# Designing a helical minibinder against ThiS

The starting design was a 93-residue minibinder that laid its second and third helices against the thiamine biosynthesis protein ThiS from an unclassified Chloroflexota organism.

Target sequence: MTITIIYRRTETQIEKPVDLTVSKLLNQMNLLPEANLVIRKGELLTEHELIKDGDIIKIVPVISGGQL

Starting binder: DKKLEMARKIGKEMQKIFDEFVDKIKKAAGSGGSKKELKKLRKEFRRALLRVFLKYFEDEEEEEDSFVRRSVIKSVRALLRMMDRLVEKAMSQ

Modelled complex:
């Protein structure tokens, strides 16, 4: 059971851990919640939102551009 | 300062959307609106707020302006949290 993560124009699929929240996802990626917006299906998500199987999650960092 | 004025302009546009949805949430709650209806309004707010953000930051940028972008992201996060609190309160009465 996977989810798709779009970050800095890179698309990655991962196996979804049990009870994955937006905050947990960001922590696993070493990303600060206060420095990133998270989007699903054209909707901004808050830190406590539960991520579901098959979700496509776009992460928009505070600093756009440049290398990863 | 032109960067401060731009951040204020975008922030006012987002605040206007927030105020419109606060009104919608209060009217729905006052009319006996269901939890499902209130959650739908929150979802619509989240979409509307994203559209404003993308209007200013999704298009190609030749120059990056982290001050304006940082300020706007802080505002977006604050408005999202405030709307969540309003909706939770409305659903609990």
């Amino acid at each position: 059971m996977t989810i798709t993560i779009i970050y800095r124009r890179t698309e990655t699929q991962i196996e979804k851990p049990v009870d994955l929240t937006v905050s947990k996802l960001l922590n696993q990626m070493n990303l600060l919640p206060e420095a990133n917006l998270v989007i699903r299906k054209g909707e901004l998500l808050t830190e406590h939102e539960l991520i579901k199987d098959g979700d496509i999650i776009k992460i928009v960092p505070v600093i756009s551009g440049g290398q990863l | 300062d032109k960067k401060l004025e731009m951040a204020r302009k975008i922030g006012k546009e987002m605040q206007k959307i927030f105020d419109e949805f606060v009104d919608k949430i209060k009217k729905a709650a006052g009319s006996g609106g269901s939890k499902k209806e209130l959650k739908k309004l929150r979802k619509e707010f989240r979409r509307a707020l994203l559209r404003v953000f993308l209007k200013y930051f999704e298009d190609e940028e030749e120059e990056e302006d982290s001050f304006v972008r940082r300020s706007v992201i802080k505002s977006v996060r604050a408005l999202l949290r405030m709307m969540d609190r309003l909706v939770e309160k409305a659903m609990s009465q």

The binder's Leu49, Leu50, Phe53, Ile73, Val76 and Leu80 covered a hydrophobic surface formed by the target's Leu37, Ile39, Leu44, Val60 and Val62. Around it, binder Arg46 and Arg77 made salt bridges to target glutamates, while binder Arg47 and Arg69 hydrogen-bonded to the target backbone.

All structures and binding effects here are computational estimates that experiments would have to confirm. Each mutant was built on and compared with the template, meaning the best design up to that point. Substitutions always refer to the binder.

## The helical face and its edges

The first mutant combined Leu50→Phe, Glu58→Pro, Glu64→Leu and Asp84→Tyr, and predicted affinity decreased. Phe50, on helix 2, touched the target's Ile39, Gly42 and Leu44 just as leucine had. Tyr84, on helix 3, leaned against target His48 but gave up the aspartate's hydrogen bond to target Thr46. Neither new loop residue held a contact. Elsewhere, binder Glu60 reached the target's Lys58 and Val60, while binder Phe53 lost Val60. The missing hydrogen bond may have mattered, but no substitution could be singled out.

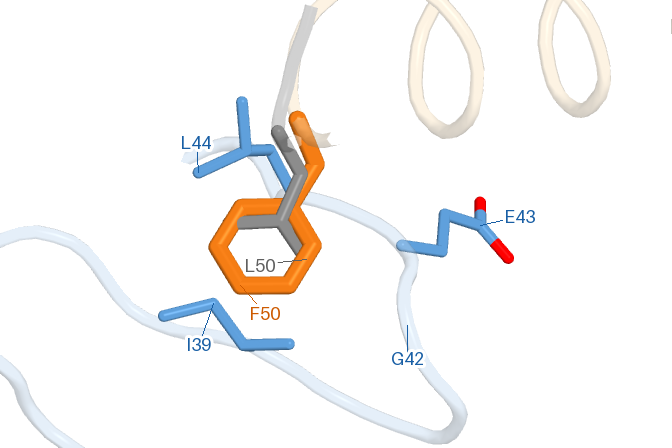
Leu50→Phe beside target Ile39, Gly42, Glu43 and Leu44, with the old side chain in gray, the new one in orange and target residues in blue. These views use one predicted model apiece and draw its polar contacts as dashes; the discussion ignores those that don't recur across predictions.

With Arg46→Gly, Arg70→His, Leu80→Met and Asp84→Ser together, predicted binding was far weaker. The mutant could not be placed reliably on the target, so only the old contacts offered clues. Arg46 had paired with the target's Glu43 and Glu49, which glycine cannot do, and glycine also tends to loosen a helix. The other substitutions altered residues that had met target Val62, Leu44 and Thr46.

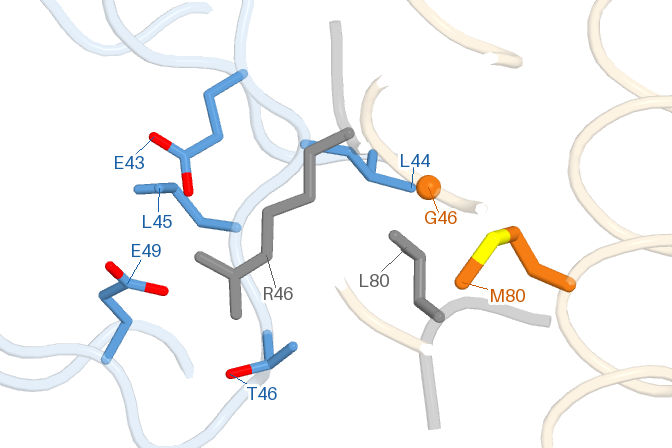
Arg46→Gly and Leu80→Met near target Glu43, Leu44, Thr46 and Glu49.

A mutant carrying Leu50→Tyr, Glu64→Thr, Arg70→Met and Leu80→Phe ranked lower, and its binding mode was uncertain. Both leucines had rested against target Leu44, so aromatic rings in their place might have crowded that area. The changes at positions 64 and 70 could also have contributed.

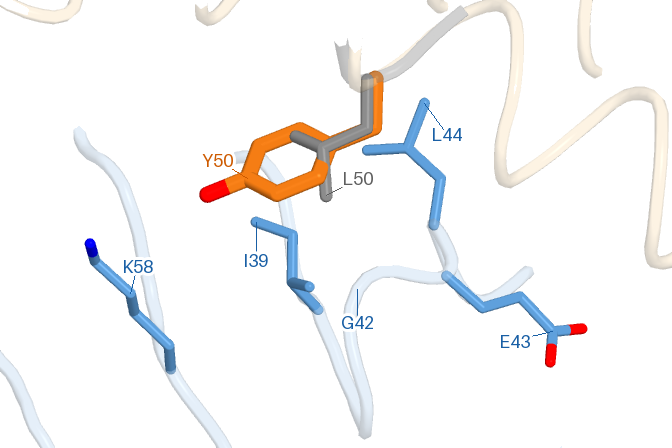
Leu50→Tyr with target Ile39, Gly42, Leu44 and Lys58.

Glu64→Met alone left predicted affinity essentially unchanged. This loop glutamate had only grazed the target's Ile63, Ser64 and Gly65, and methionine found no lasting partner. There was apparently little to lose here, and a hydrophobic side chain gained nothing.

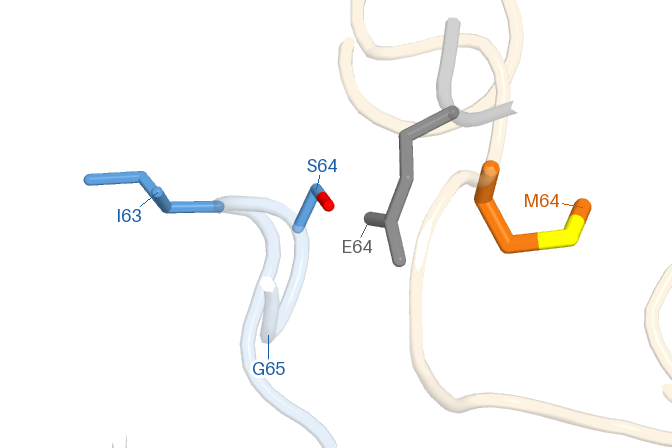
Glu64→Met near target Ile63, Ser64 and Gly65.

Leu50→Gly was predicted to destabilize the complex severely, leaving no dependable pose. Leucine had covered the target's Ile39, Gly42 and Leu44. Removing the side chain probably left that nonpolar patch unfilled and may also have weakened helix 2. As a lone substitution, it tied the loss directly to position 50.

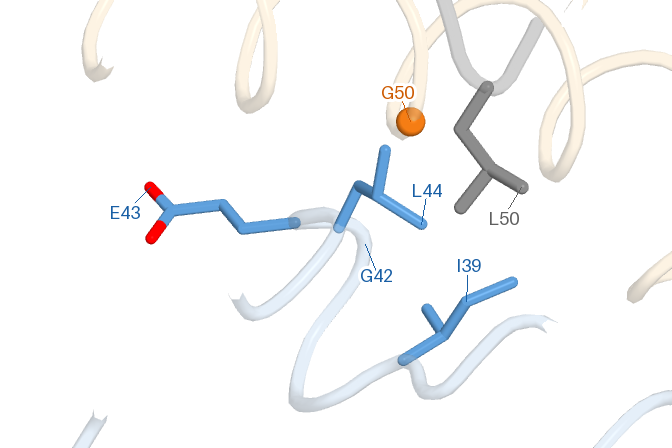
Leu50→Gly opposite target Ile39, Gly42 and Leu44.

The Ser92→Ala mutant ranked about level with the template. Alanine generally suits a helix, but this position at the end of helix 3 did not engage the target with either side chain.

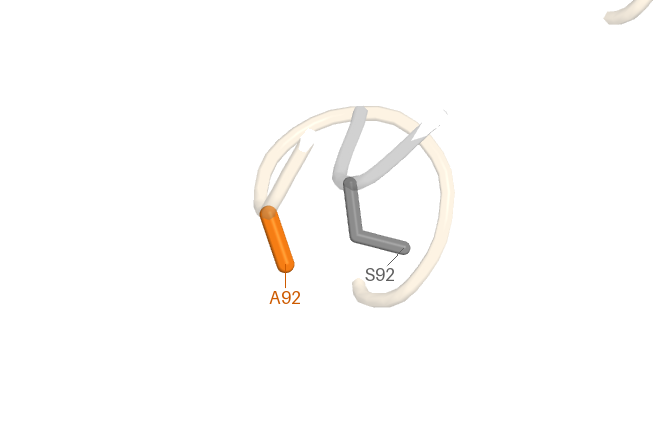
Ser92→Ala, with no target residue close enough to be drawn.

## Around target Leu37, Leu44 and the neighboring glutamates

Predicted binding was weaker with Arg46→Lys, and the mutant's position on the target became unclear. Arginine had lain along the target's Glu43 and Leu44 while forming salt bridges to Glu43 and Glu49. Lysine kept the positive charge, so charge alone was evidently insufficient. Arginine's longer reach and broad guanidinium group probably made it better at spanning the two carboxylates.

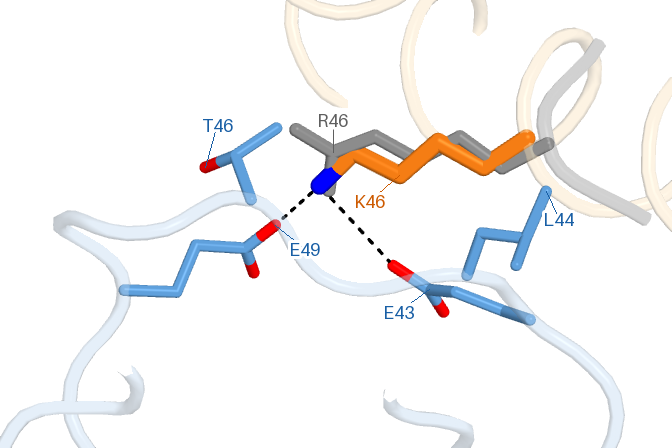
Arg46→Lys among target Glu43, Leu44, Thr46 and Glu49.

Val76→Leu, on helix 3, made no real difference to predicted affinity. Valine had touched target Leu37, whereas leucine touched target Leu44, and binder Leu49 lost its own contact with Leu44. The larger side chain seemed to redistribute the hydrophobic packing without improving it.

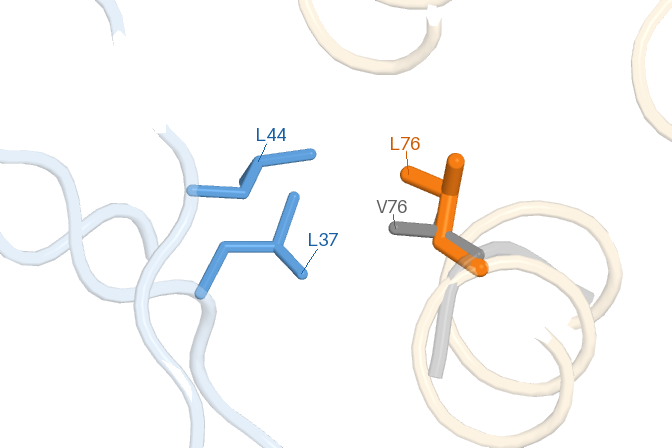
Val76→Leu near target Leu37 and Leu44.

Val76→Ile likewise ranked about the same as the template. Isoleucine, branched like valine, kept the contact with target Leu37. Binder Leu49 again lost target Leu44, while binder Glu60 picked up the target's Lys58 and Val60. Position 76 thus tolerated either larger aliphatic residue, but valine stayed.

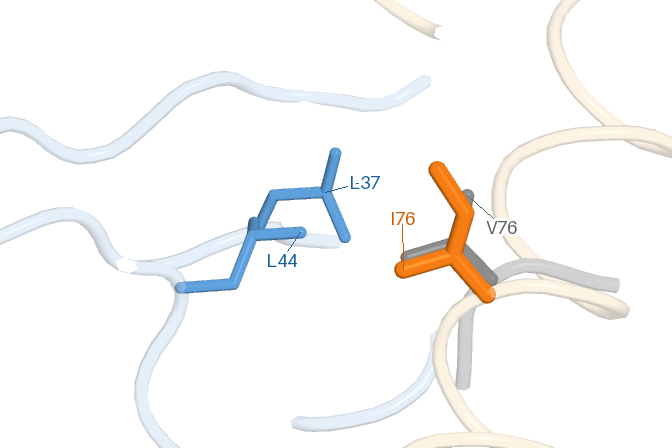
Val76→Ile near target Leu37 and Leu44.

The combination of Arg46→Ile, Arg69→Leu, Arg70→Ala and Leu80→Tyr was expected to be a much weaker binder and had no trustworthy docked structure. Isoleucine could not replace Arg46's salt bridges, nor could a leucine side chain replace Arg69's hydrogen bonds to the backbone of target Pro61 and Val62. Residues touching target Val62 and Leu44 changed as well, so the cost could not be apportioned.

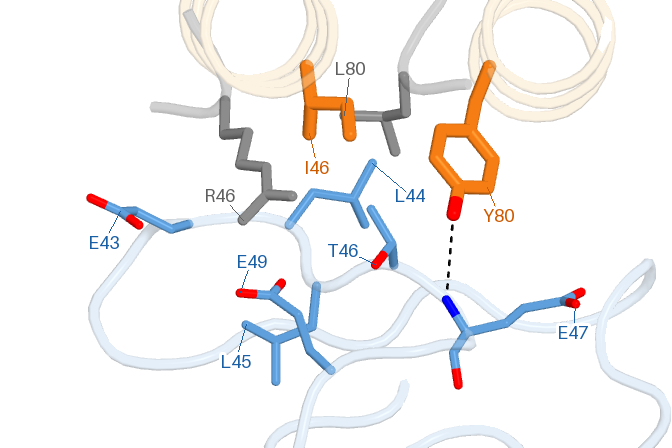
Arg46→Ile and Leu80→Tyr near target Glu43, Leu44, Thr46 and Glu49.

Predicted affinity decreased sharply for Lys43→Leu, Glu64→Pro, Ile73→Glu and Val76→Leu together, and the pose was unreliable. Ile73 had sat against the target's Leu37 and Val62, where a glutamate would face nonpolar groups unable to offset its charge. That made it a likely culprit, especially as Val76→Leu had been neutral alone. Still, the proline could have reshaped the loop, and Lys43 had been in contact with target Glu43.

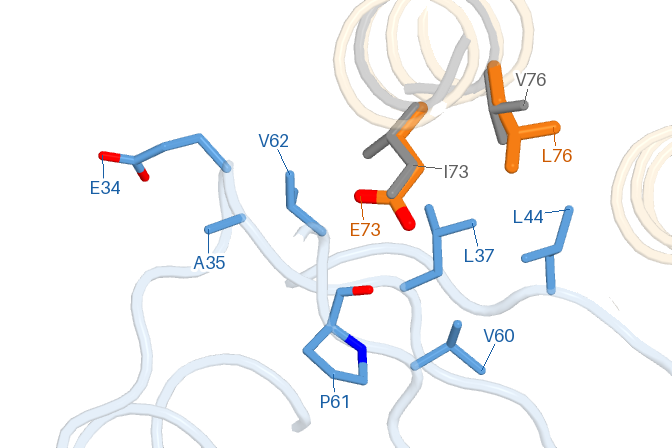
Ile73→Glu and Val76→Leu near target Leu37, Leu44 and Val62, with the mutant laid onto the earlier design's pose.

Arg46→Gln, Leu49→Met, Leu50→Ser and Arg77→His jointly gave weaker predicted binding, with no well-defined placement. Glutamine removed the charge facing target Glu43 and Glu49, and serine put a small polar group where leucine had covered target Ile39 and Leu44. Those changes could have been enough to explain the result. The effects of replacing Leu49, beside target Leu44, and Arg77, paired with target Glu47, could not be separated from them.

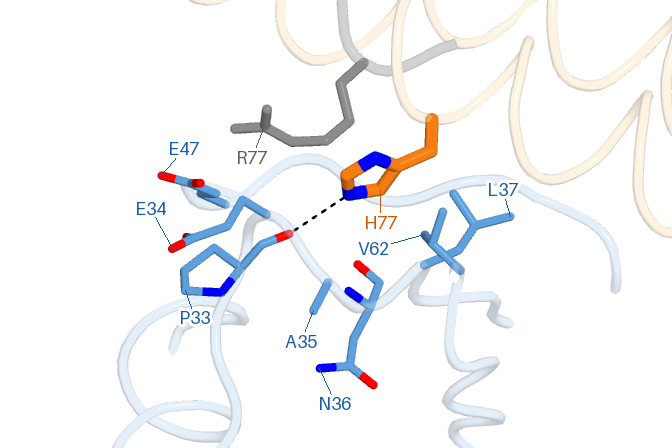
Arg77→His near target Pro33, Glu34, Asn36, Leu37 and Glu47.

Arg70→Tyr had little effect on the ranking. The tyrosine rested against target Val62 as arginine had, and binder Asp59 gained a salt bridge to target Lys58. Position 70 appeared to supply a packing surface that did not depend on a positive charge.

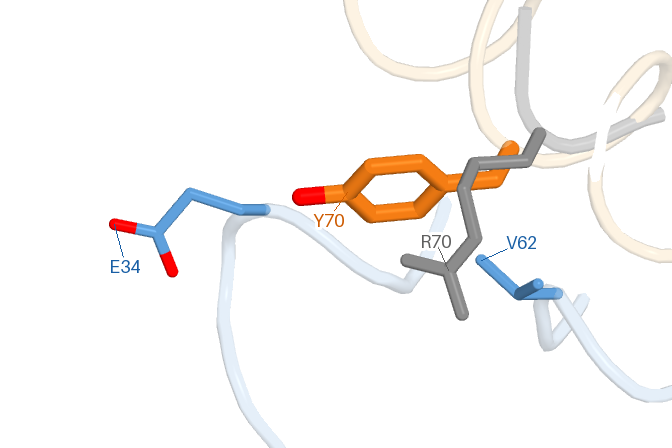
Arg70→Tyr beside target Glu34 and Val62.

With Arg46→Met, predicted binding was much weaker and the complex could not be modelled with confidence. Methionine can mimic arginine's long aliphatic stem but offers no charge to the target's Glu43 and Glu49. Taken with the lysine mutant, this suggested that both the charge and the shape of the guanidinium group mattered. The starting design was still the template.

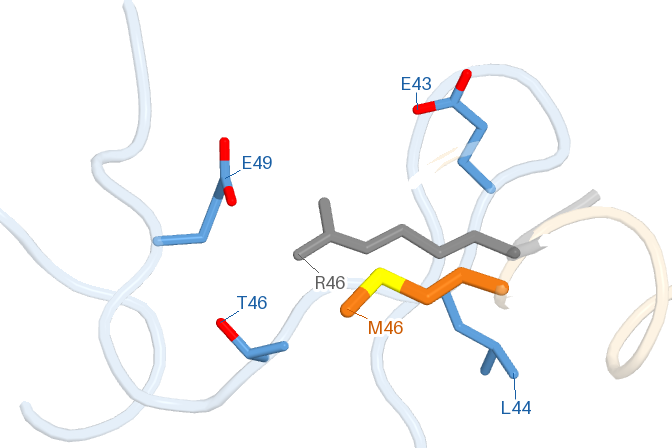
Arg46→Met among target Glu43, Leu44, Thr46 and Glu49.

## The connecting loop and helix 3

Glu61→Pro, in the loop between helices 2 and 3, increased predicted affinity. The glutamate had made no persistent contact, whereas the proline nestled against the target's own Pro61, along with Ile63 and Ser64. Nearby, binder Asp59 formed a salt bridge with target Lys58, and binder Glu60 reached target Arg8. Proline offers a compact nonpolar ring and restricts the backbone, so it may have both added packing and held the loop toward the target. This mutant became the template.

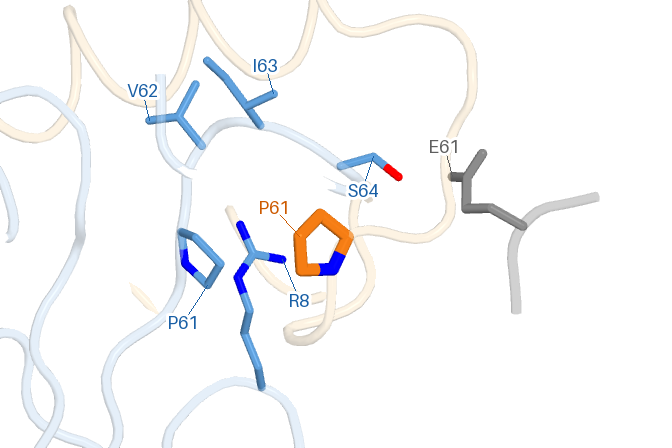
Glu61→Pro near target Arg8, Pro61, Ile63 and Ser64, with the old binder laid onto the new pose.

On that template, Arg77→His was predicted to stabilize the complex. Arginine had hydrogen-bonded to the backbone of target Pro33, touched Pro33 and Glu34, and formed a salt bridge with Glu47. Histidine gave up the salt bridge but hydrogen-bonded to the backbone of both Pro33 and Asn36 while lying against Glu34 and Leu37. Binder Pro61 also gained target Val62 and binder Leu80 gained target Thr46, although binder Glu60 lost target Arg8 and Arg9.

A compact ring able to hydrogen-bond probably fitted this edge of the hydrophobic surface better than a long, flexible cation. The same substitution had appeared in a lower-ranked combination on the starting design, which shows how little a group result says about each member. His77 was carried forward with Pro61.

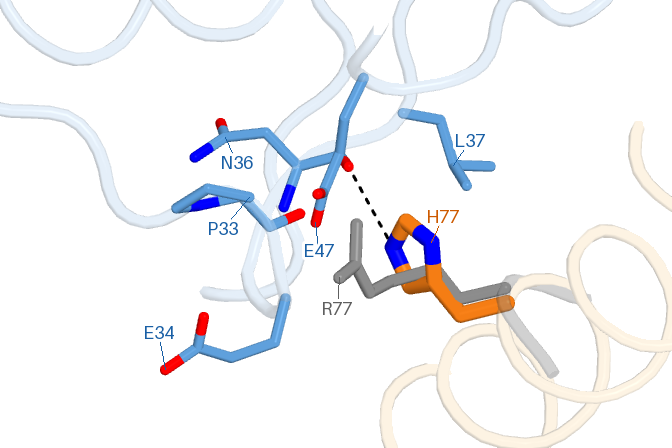
Arg77→His among target Pro33, Glu34, Asn36, Leu37 and Glu47.

Predicted binding was about the same after Glu63→Gly. The glutamate had only brushed target Ser64, and glycine made a backbone hydrogen bond to it. Binder Glu60 regained target Arg8 and Arg9, but binder Pro61 lost target Val62. These gains may have been offset by that loss or by a more flexible loop, and the template kept Glu63.

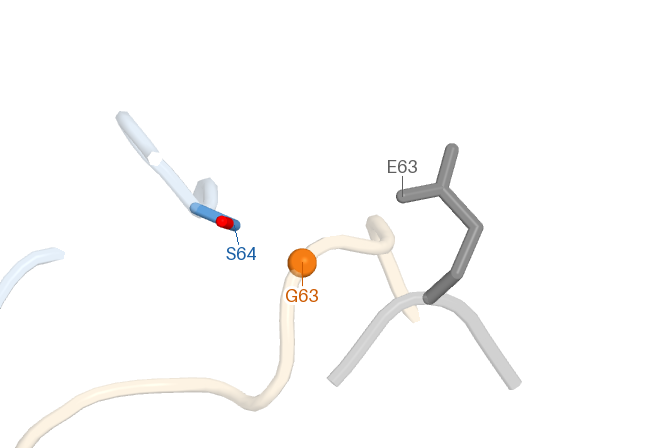
Glu63→Gly beside target Ser64, with the old binder laid onto the new pose.

The mutant combining Asp1→Ser, Asp59→Glu, Val72→Ala and Ala78→Lys ranked higher and was kept. Of these positions, only 59 engaged the target. Aspartate had lain against target Lys58 and formed a salt bridge with it, while the longer glutamate kept the bridge and rested against target Val60. Binder Glu60 also recovered target Arg8, and binder Val76 added target Leu44. The extra reach at position 59 was a plausible contributor, but the other substitutions could have acted through the binder's fold, and none was tested alone.

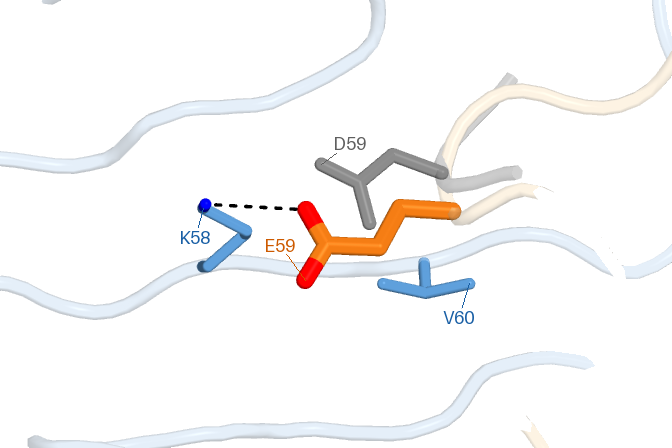
Asp59→Glu beside target Lys58 and Val60.

## The interface as a whole

That last mutant was the best design overall. It carried Asp1→Ser, Asp59→Glu, Glu61→Pro, Val72→Ala, Arg77→His and Ala78→Lys, ranked far above the start, and had a confidently predicted interface.

Final binder: SKKLEMARKIGKEMQKIFDEFVDKIKKAAGSGGSKKELKKLRKEFRRALLRVFLKYFEEEPEEEDSFVRRSAIKSVHKLLRMMDRLVEKAMSQ

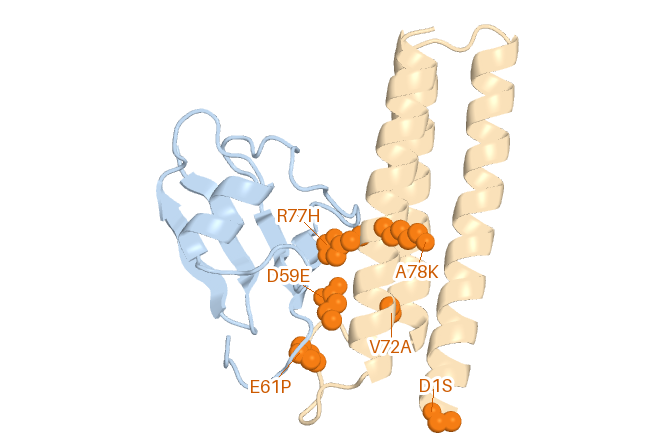
The final complex, with the target in pale blue, the binder in pale orange and side chains that differ from the start as orange spheres.

The predictions favored a hydrophobic center over the target's Leu37, Ile39, Leu44 and Val62, supplied by binder Leu49, Leu50, Phe53, Ile73, Val76 and Leu80. Leucine was the best residue tried at position 50, while position 76 accepted valine, leucine or isoleucine. At the rim, they favored binder Arg46 facing target Glu43 and Glu49, and binder His77 against the backbone of target Pro33 and Asn36. The binder's Arg47, Arg69 and Asp84 retained their hydrogen bonds, though their individual value was never isolated.

In the loop, the predictions favored proline at binder position 61, against target Pro61, Ile63 and Ser64. Acidic residues at binder positions 59 and 60 complemented target Lys58, Arg8 and Arg9. The single substitutions tried at positions 63, 64, 70 and 92 made little difference.

The clearest things to avoid were replacing Arg46, even with lysine, and stripping the side chain from Leu50. Aromatics at positions 50 or 80 and a charge at position 73 also looked unfavorable, though that evidence came only from combined substitutions.